Mutating a minibinder against a peptidase C39 domain-containing protein

The target was a peptidase C39 domain-containing protein: MIIDLPGGRQTFDFDCGATALQLVMAYYGIEVRSDELYSKLLINSDGTPIRNMISVAEKYGFDVIEKYDAGIDKIKHFIDTSHPVIVLVQAWAEKYMTLKEWHEDYDDGHYVIVVGYHENIIVFEDPSSFRKTWLTEEEFLIRWHDKDPETDKIINHFALILKGKEPEPAHKLMEHME

The starting binder was: GKEILKEKMNRVVEALRRNASPAEMQTAHRELEAAFREVGPDGLSFSDVDVSSLSAAQRKQARQAVVNTKRRAAQ

Folding the sequences together gives this model.
Amino acid sequence: MIIDLPGGRQTFDFDCGATALQLVMAYYGIEVRSDELYSKLLINSDGTPIRNMISVAEKYGFDVIEKYDAGIDKIKHFIDTSHPVIVLVQAWAEKYMTLKEWHEDYDDGHYVIVVGYHENIIVFEDPSSFRKTWLTEEEFLIRWHDKDPETDKIINHFALILKGKEPEPAHKLMEHME
Amino acid sequence: GKEILKEKMNRVVEALRRNASPAEMQTAHRELEAAFREVGPDGLSFSDVDVSSLSAAQRKQARQAVVNTKRRAAQ
Repeated sequence: MIIDLPGGRQTFDFDCGATALQLVMAYYGIEVRSDELYSKLLINSDGTPIRNMISVAEKYGFDVIEKYDAGIDKIKHFIDTSHPVIVLVQAWAEKYMTLKEWHEDYDDGHYVIVVGYHENIIVFEDPSSFRKTWLTEEEFLIRWHDKDPETDKIINHFALILKGKEPEPAHKLMEHME
Repeated sequence: GKEILKEKMNRVVEALRRNASPAEMQTAHRELEAAFREVGPDGLSFSDVDVSSLSAAQRKQARQAVVNTKRRAAQ
């Protein structure tokens, strides 16, 4: 099953956290302009801290589930109940990476949204891509970490889920051009 | 060639250091992308960039800027 996130993608954003949050909020019917999100997230040269993502989502009325050390089965459960899941992975490195190098990499952190799975494949909406991206479950588990640049603490198997609102029905994703 | 890439990347680094507005940052990214499009992606790697003035969080942003502008320039 693939969750269909409404709205367009901004491929020129240099901070994927704002884009990931924008798309998930739009899926639940809360439309926020990119410049407003940049302001509210305090987007700057320090990136988008997890705490700011949570604070902003709560201000828009969401209940936020913040999980660390999560398993893939937890992710699949949220997908099966139509809840896209924001995760932090290592992705889009400047050079080719072996699995061992991905496992040891904490410099290429990237927010992506899990929107589906099929057999051994996890499927993402990816703020840095024109297309959905995918990883095998093994690749995902190996790359599913980051490091907080402020504290140097390891962020392992992080998942962020927004709840408390219902997804917009597909027919409401259209409106008359006025 | 490579001088243009270093110049445009240094503007990205300075914008990060100053915590420049999103609009200024977007302009710096677009200029770097255009330089990669003209010169080629191999003209600069992140290891060539002086990031000594940047915090750890800013260094992550600078690294992402190199990767993302190269990818967009290749499209």

All structures and binding outcomes here were computed, not measured.

For the first design, with binder mutations Leu16Val and Ser21Asp, predicted affinity declined. Leu16, in the first helix, had packed against target Ser45 and hydrogen-bonded to it through its backbone, while loop residue Ser21 had no steady contact. The shorter valine may have fitted less well, but the variant had no reliable pose to confirm this.

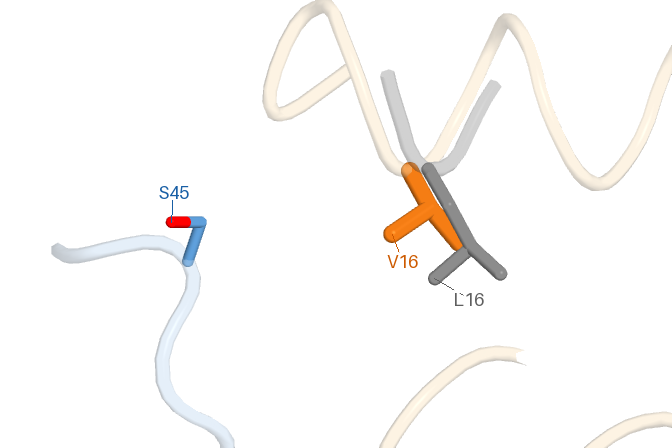
Leu16Val beside target Ser45, with the old side chain gray, the new one orange and target residues blue. In every panel, a dashed line is a polar contact in that particular model; only those that persist from model to model count as bonds in the text.

The predicted effect of Gln26Arg, Ala57Ser and Lys60Arg on binding was essentially null. Arg26, in the second helix, packed on target Phe12. In the third helix, Ser57 exchanged packing on target Pro149 for hydrogen bonds to Glu150, while Arg60 kept lysine's salt bridge to target Asp146 and also reached the Tyr106 backbone. These additions brought no net benefit, and the starting binder remained the current lead.

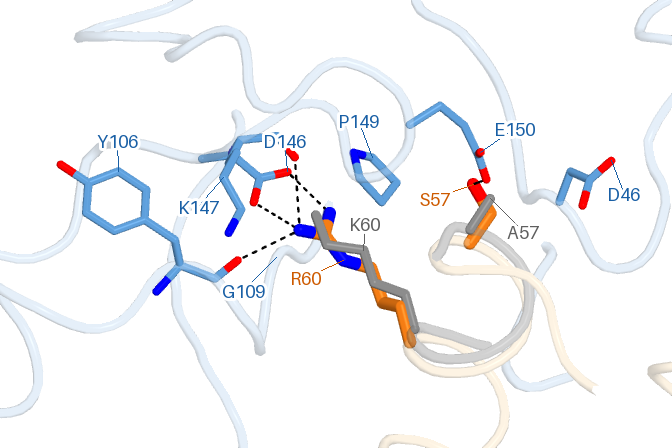
Lys60Arg and Ala57Ser with target Asp46, Tyr106, Asp146, Lys147, Pro149 and Glu150.

Modelled affinity following Pro22Phe, Glu33Met and Arg72Glu turned out about the same, so none was kept. Proline, in the second helix, had only grazed the target, whereas phenylalanine lay against its Phe12, Phe14, Tyr38 and Ile43. Glu72, in the third helix, traded packing on target Phe12 for a salt bridge to Arg9, and position 33 stayed clear of the interface. The contacts did not explain why the added packing brought no gain.

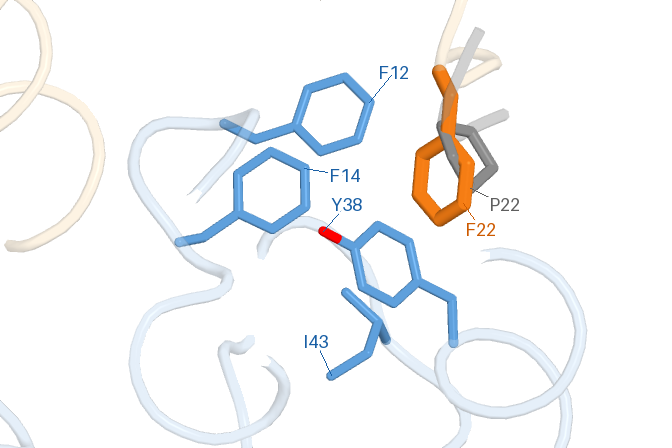
Pro22Phe with target Phe12, Phe14, Tyr38 and Ile43.

For the design with Arg63Tyr and Gln64Phe, predicted affinity fell sharply, and no dependable pose emerged. Arg63 had formed a salt bridge with target Asp108, and Gln64 a hydrogen bond to the backbone of target Gly109. Two bulky rings on the third helix probably suited this acidic, polar surface poorly.

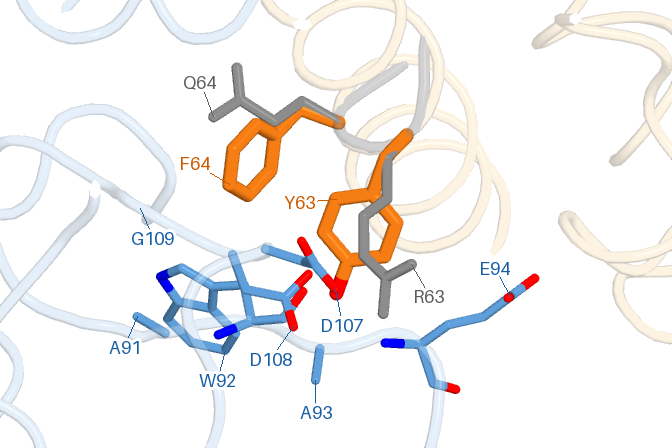
Arg63Tyr and Gln64Phe laid onto the earlier pose, near target Trp92, Asp107, Asp108 and Gly109.

The computed effect of Ala57Ser with Gln64Arg was favorable, and this design became the current lead. Ser57 again hydrogen-bonded to target Glu150. Where glutamine had bonded only to the backbone of target Gly109, arginine also reached those of Ala91, Trp92 and Asp108. Its long side chain and multiple hydrogen-bond donors suit a cluster of carbonyls. Since Ala57Ser had appeared earlier without a net gain, Arg64 was the likelier cause, though it was never tested alone.

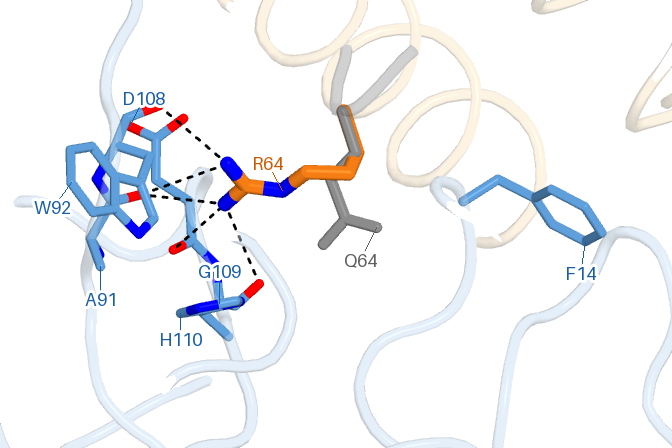
Gln64Arg with target Ala91, Trp92, Asp108 and Gly109.

Predicted affinity following Arg30Tyr and Arg63Asn came out lower than the current lead's. Tyr30, in the second helix, lost arginine's salt bridge to target Asp13 and found no replacement. Asn63 hydrogen-bonded to target Asp107 and Asp108 but could not pair charges with them. Removing two positive charges facing aspartates plausibly explained the decline.

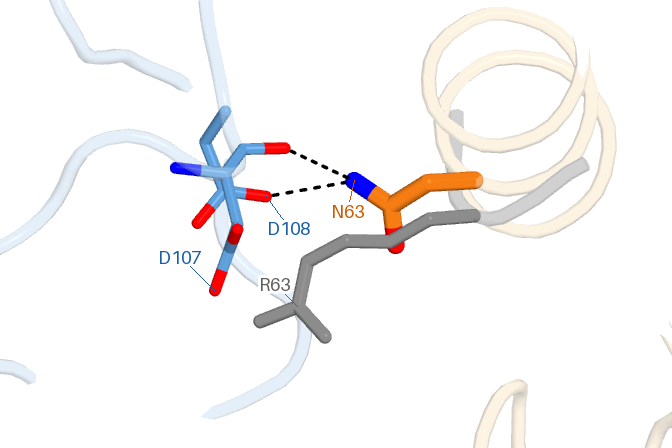
Arg63Asn with target Asp107 and Asp108.

With Met25Gly, Lys60His and Arg71Tyr, modelled affinity dropped steeply, leaving no trustworthy pose. Met25 had packed on target Phe14, Lys60 had paired with target Asp146, and Arg71 had lain against target Trp92 while bonding to the Ser128 backbone. Glycine offers no side chain for packing, and histidine is shorter than lysine and mostly uncharged. Any of the three mutations could have been responsible.

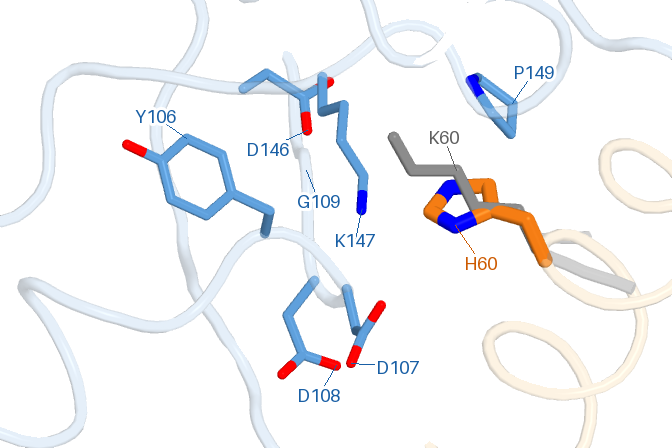
Lys60His near target Tyr106, Asp146, Lys147 and Pro149.

The predicted effect of Ser45Asn and Lys70Ile was strongly unfavorable, and the complex could not be placed with confidence. The binder's Ser45, in a loop, had only brushed target Glu94, but Lys70 in the third helix had formed a salt bridge with it. Isoleucine cannot compensate a carboxylate, making it the more obvious suspect.

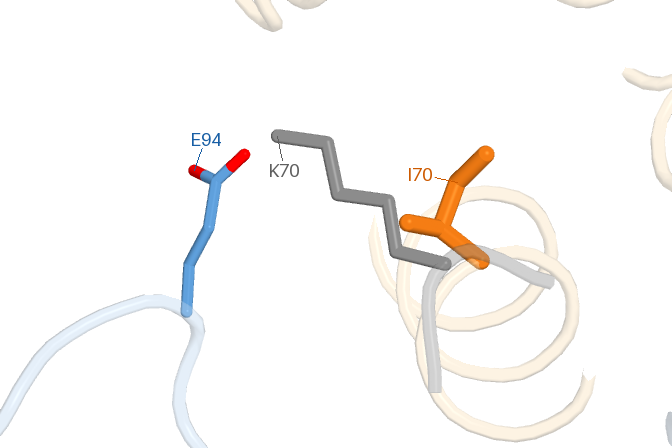
Lys70Ile laid onto the earlier pose, beside target Glu94.

Computed affinity following Asn19Tyr, Arg71Lys and Arg72Met was roughly unchanged, and the current lead stood. In the first loop, Tyr19 replaced asparagine's hydrogen bond to the backbone of target Ser45 with one to Asp46, and packed more broadly. Lys71 preserved the contacts with target Trp92 and Ser128, as another long, positive side chain might. Met72 gave up the salt bridge that arginine made to target Asp13 in the current lead and packed on Phe130. Gains and losses may have cancelled.

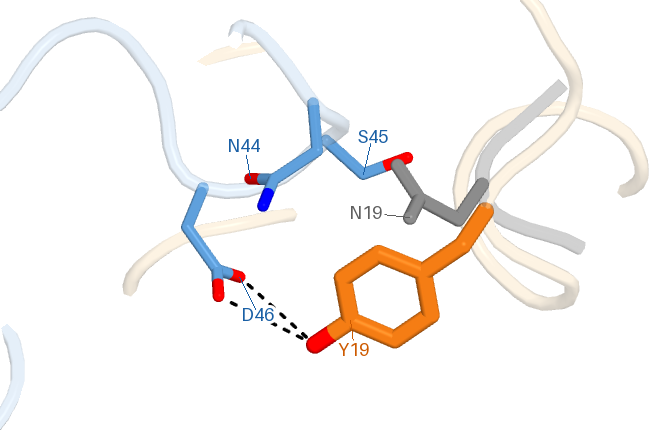
Asn19Tyr with target Asn44, Ser45 and Asp46.

For the Leu16Tyr and Lys70Asn design, predicted affinity declined. Tyr16 retained leucine's contacts with target Ser45 and added packing on Phe14, but the short, neutral Asn70 lost touch with target Glu94. Both replacements of Lys70 had now accompanied a decline, suggesting that its salt bridge mattered.

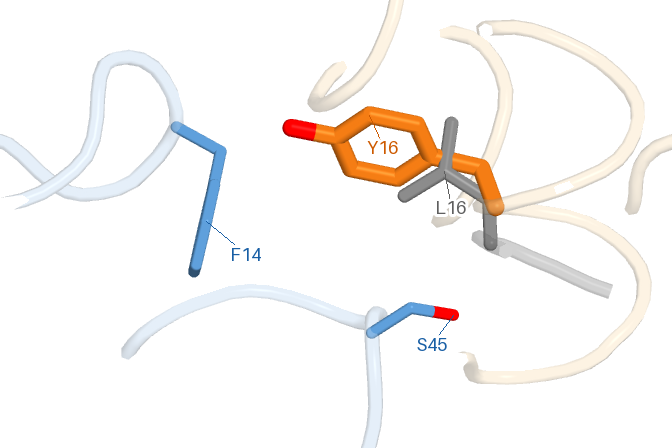
Leu16Tyr with target Phe14 and Ser45.

The modelled effect of Arg30Ala and Val67His was severely unfavorable, with no credible pose. Alanine removed the charge that had paired with target Asp13. Val67, in the third helix, had nestled against target Trp92, Ala93 and Glu94, where a polar ring may have fitted badly. The two effects could not be separated.

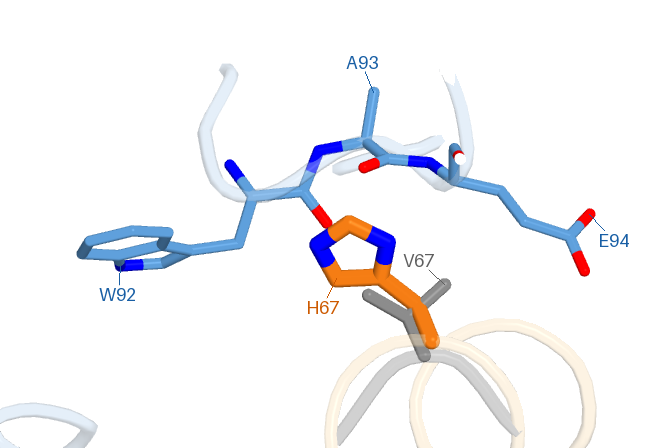
Val67His laid onto the earlier pose, near target Trp92, Ala93 and Glu94.

Predicted affinity following Ser57Asn and Arg72Phe turned out lower. Asn57 kept a side-chain hydrogen bond to target Glu150 but lost the one made through its own backbone. Phe72 packed on target Asp13 and Phe130 in place of arginine's salt bridge. Methionine had shed that bridge without a net penalty, so its loss alone was an incomplete explanation.

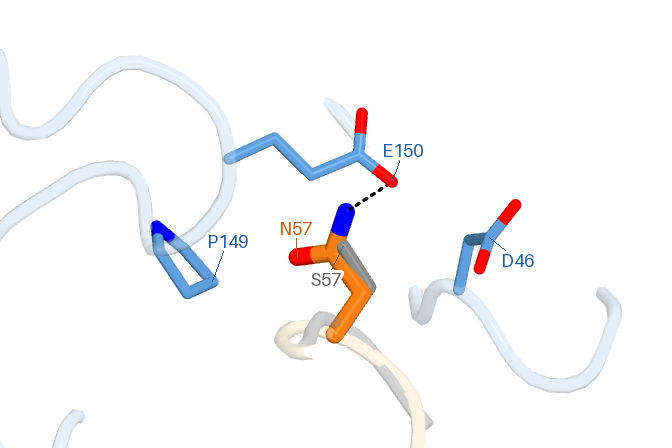
Ser57Asn with target Asp46, Pro149 and Glu150.

For the design carrying Asn19Thr and Ser57Lys, computed affinity fell markedly, and the pose was uncertain. Asn19 had contacted target Asn44 and Ser45, while Ser57 had sat against target Asp46 and Glu150. Lysine would complement those acids in charge, but may have been too long for a spot that had accommodated alanine and serine. Thr19 could also have contributed.

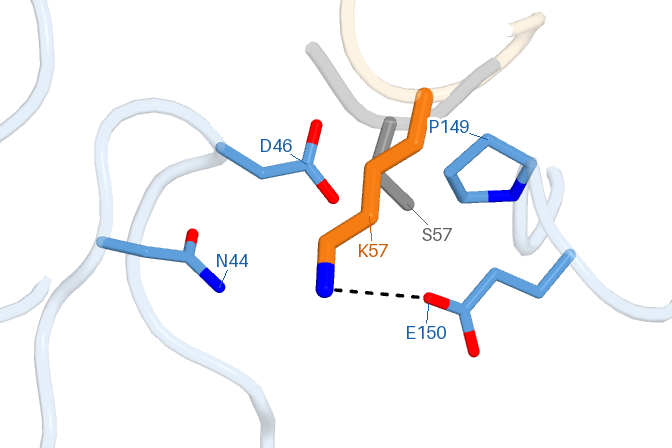
Ser57Lys near target Asn44, Asp46, Pro149 and Glu150.

The predicted effect of Gln58Asn and Lys60Arg was unfavorable. Arg60 reproduced lysine's contacts with target Asp146, Lys147 and Pro149. Asn58, one methylene shorter than glutamine, no longer reached target Ser45, and binder residues 16 and 19 lost their hydrogen bonds to that serine too. This pointed to the shortening at position 58 as the likelier cause.

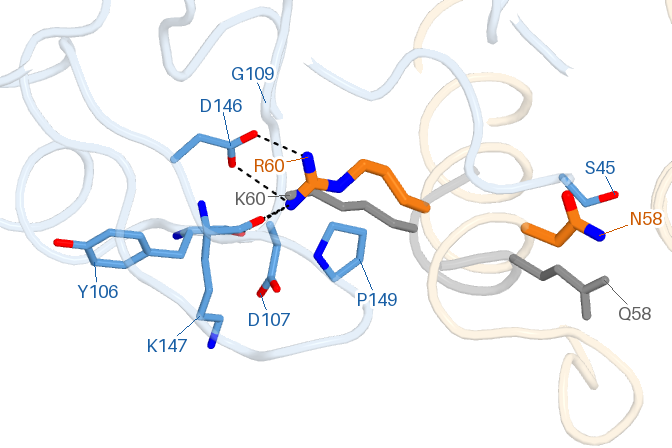
Lys60Arg and Gln58Asn with target Ser45, Asp146, Lys147 and Pro149.

Modelled affinity following Leu16Gly, Gln26Val and Arg72Glu was far lower, and no convincing pose was found. Glycine removed the side chain that had packed on target Ser45 and may have destabilized the first helix. Valine shortened a residue that lay on target Phe12 and Phe14. Glu72 put a negative charge where arginine had paired with target Asp13, although an earlier design had tolerated it.

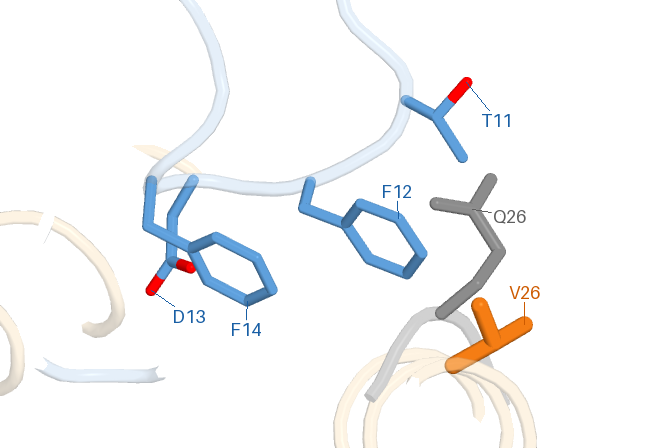
Gln26Val near target Thr11, Phe12, Asp13 and Phe14.

With Pro22Tyr, Ser47Ala and Val67Leu, predicted affinity improved, and all three entered the current lead. Proline had touched only target Tyr38, whereas tyrosine also packed on Phe14, Ser34 and Asp35. Leu67 stayed against target Ala93 and Glu94 but left Trp92, loop position 47 had no steady contact before or after, and Leu16 lost its contacts with target Ser45. Tyrosine's ring and hydroxyl may suit this partly aromatic, partly polar patch, but the design with Phe22 had gained nothing, so credit remained uncertain.

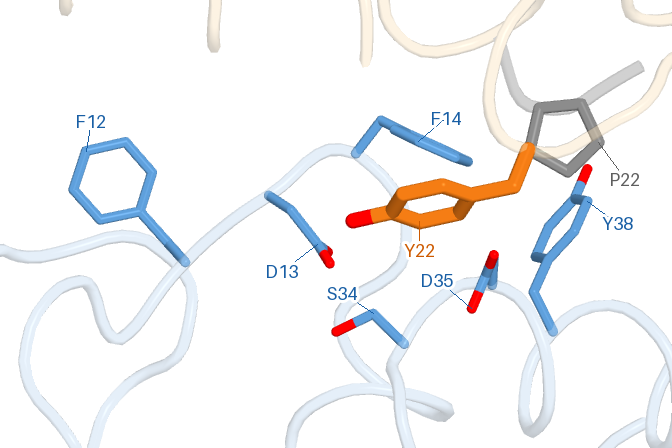
Pro22Tyr with target Phe14, Ser34, Asp35 and Tyr38.

The computed effect of Phe46Trp and Asn68Asp was favorable, and both were kept. Loop residue Phe46 had barely met target Glu94, while Trp46 hydrogen-bonded to it through its own backbone, perhaps because the larger ring repositioned the loop. In the third helix, Asp68 turned a glancing contact with target Ser128 into a hydrogen bond, a role that suits a carboxylate. Neither mutation was tested alone.

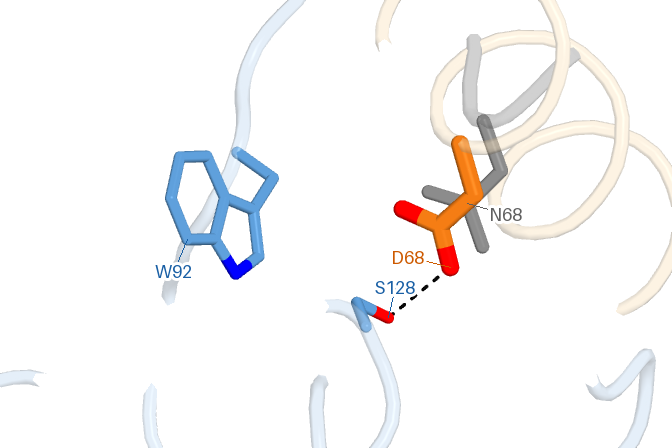
Asn68Asp with target Trp92 and Ser128.

That design was the best overall, with a confidently modelled interface and far better predicted binding than the start. It carried Pro22Tyr, Phe46Trp, Ser47Ala, Ala57Ser, Gln64Arg, Val67Leu and Asn68Asp: GKEILKEKMNRVVEALRRNASYAEMQTAHRELEAAFREVGPDGLSWADVDVSSLSASQRKQARRAVLDTKRRAAQ

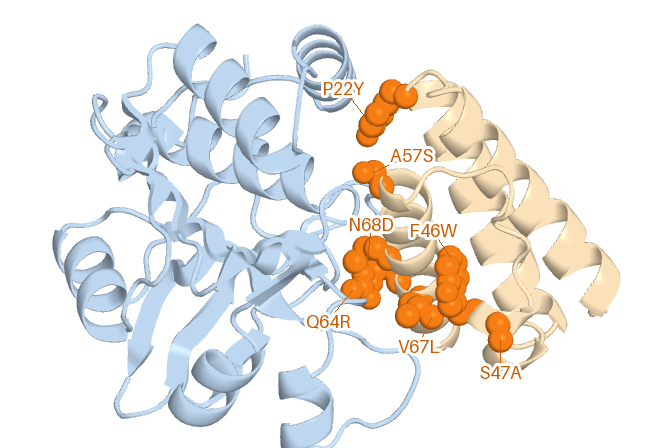
The final complex, with the target pale blue, the binder pale orange and side chains that differ from the start as orange spheres.

The predictions favored a third helix that presented long, positive side chains to the target's acids and backbone carbonyls: Lys60 to Asp146, Arg63 to Asp108, Arg64 to the backbones of Ala91, Trp92 and Asp108, Lys70 to Glu94, and Arg71 to Trp92 and Ser128. Arginine at 60 and lysine at 71 appeared tolerable. Among these, the favored designs had a small hydrogen-bonding residue at 57 for target Glu150, an aliphatic one at 67 for Ala93 and Glu94, and aspartate at 68 for Ser128. Binder Tyr22, Met25 and His29 covered target Phe14, and the backbone of binder Trp46 bonded to target Glu94.

Although mutations were always combined, the predictions argued against removing the positive charge at binder positions 30, 60, 63 or 70, placing rings at 63, 64 or 67, enlarging Ser57, shortening Gln58, or putting glycine in the helices. Extra packing alone did not reliably raise predicted affinity.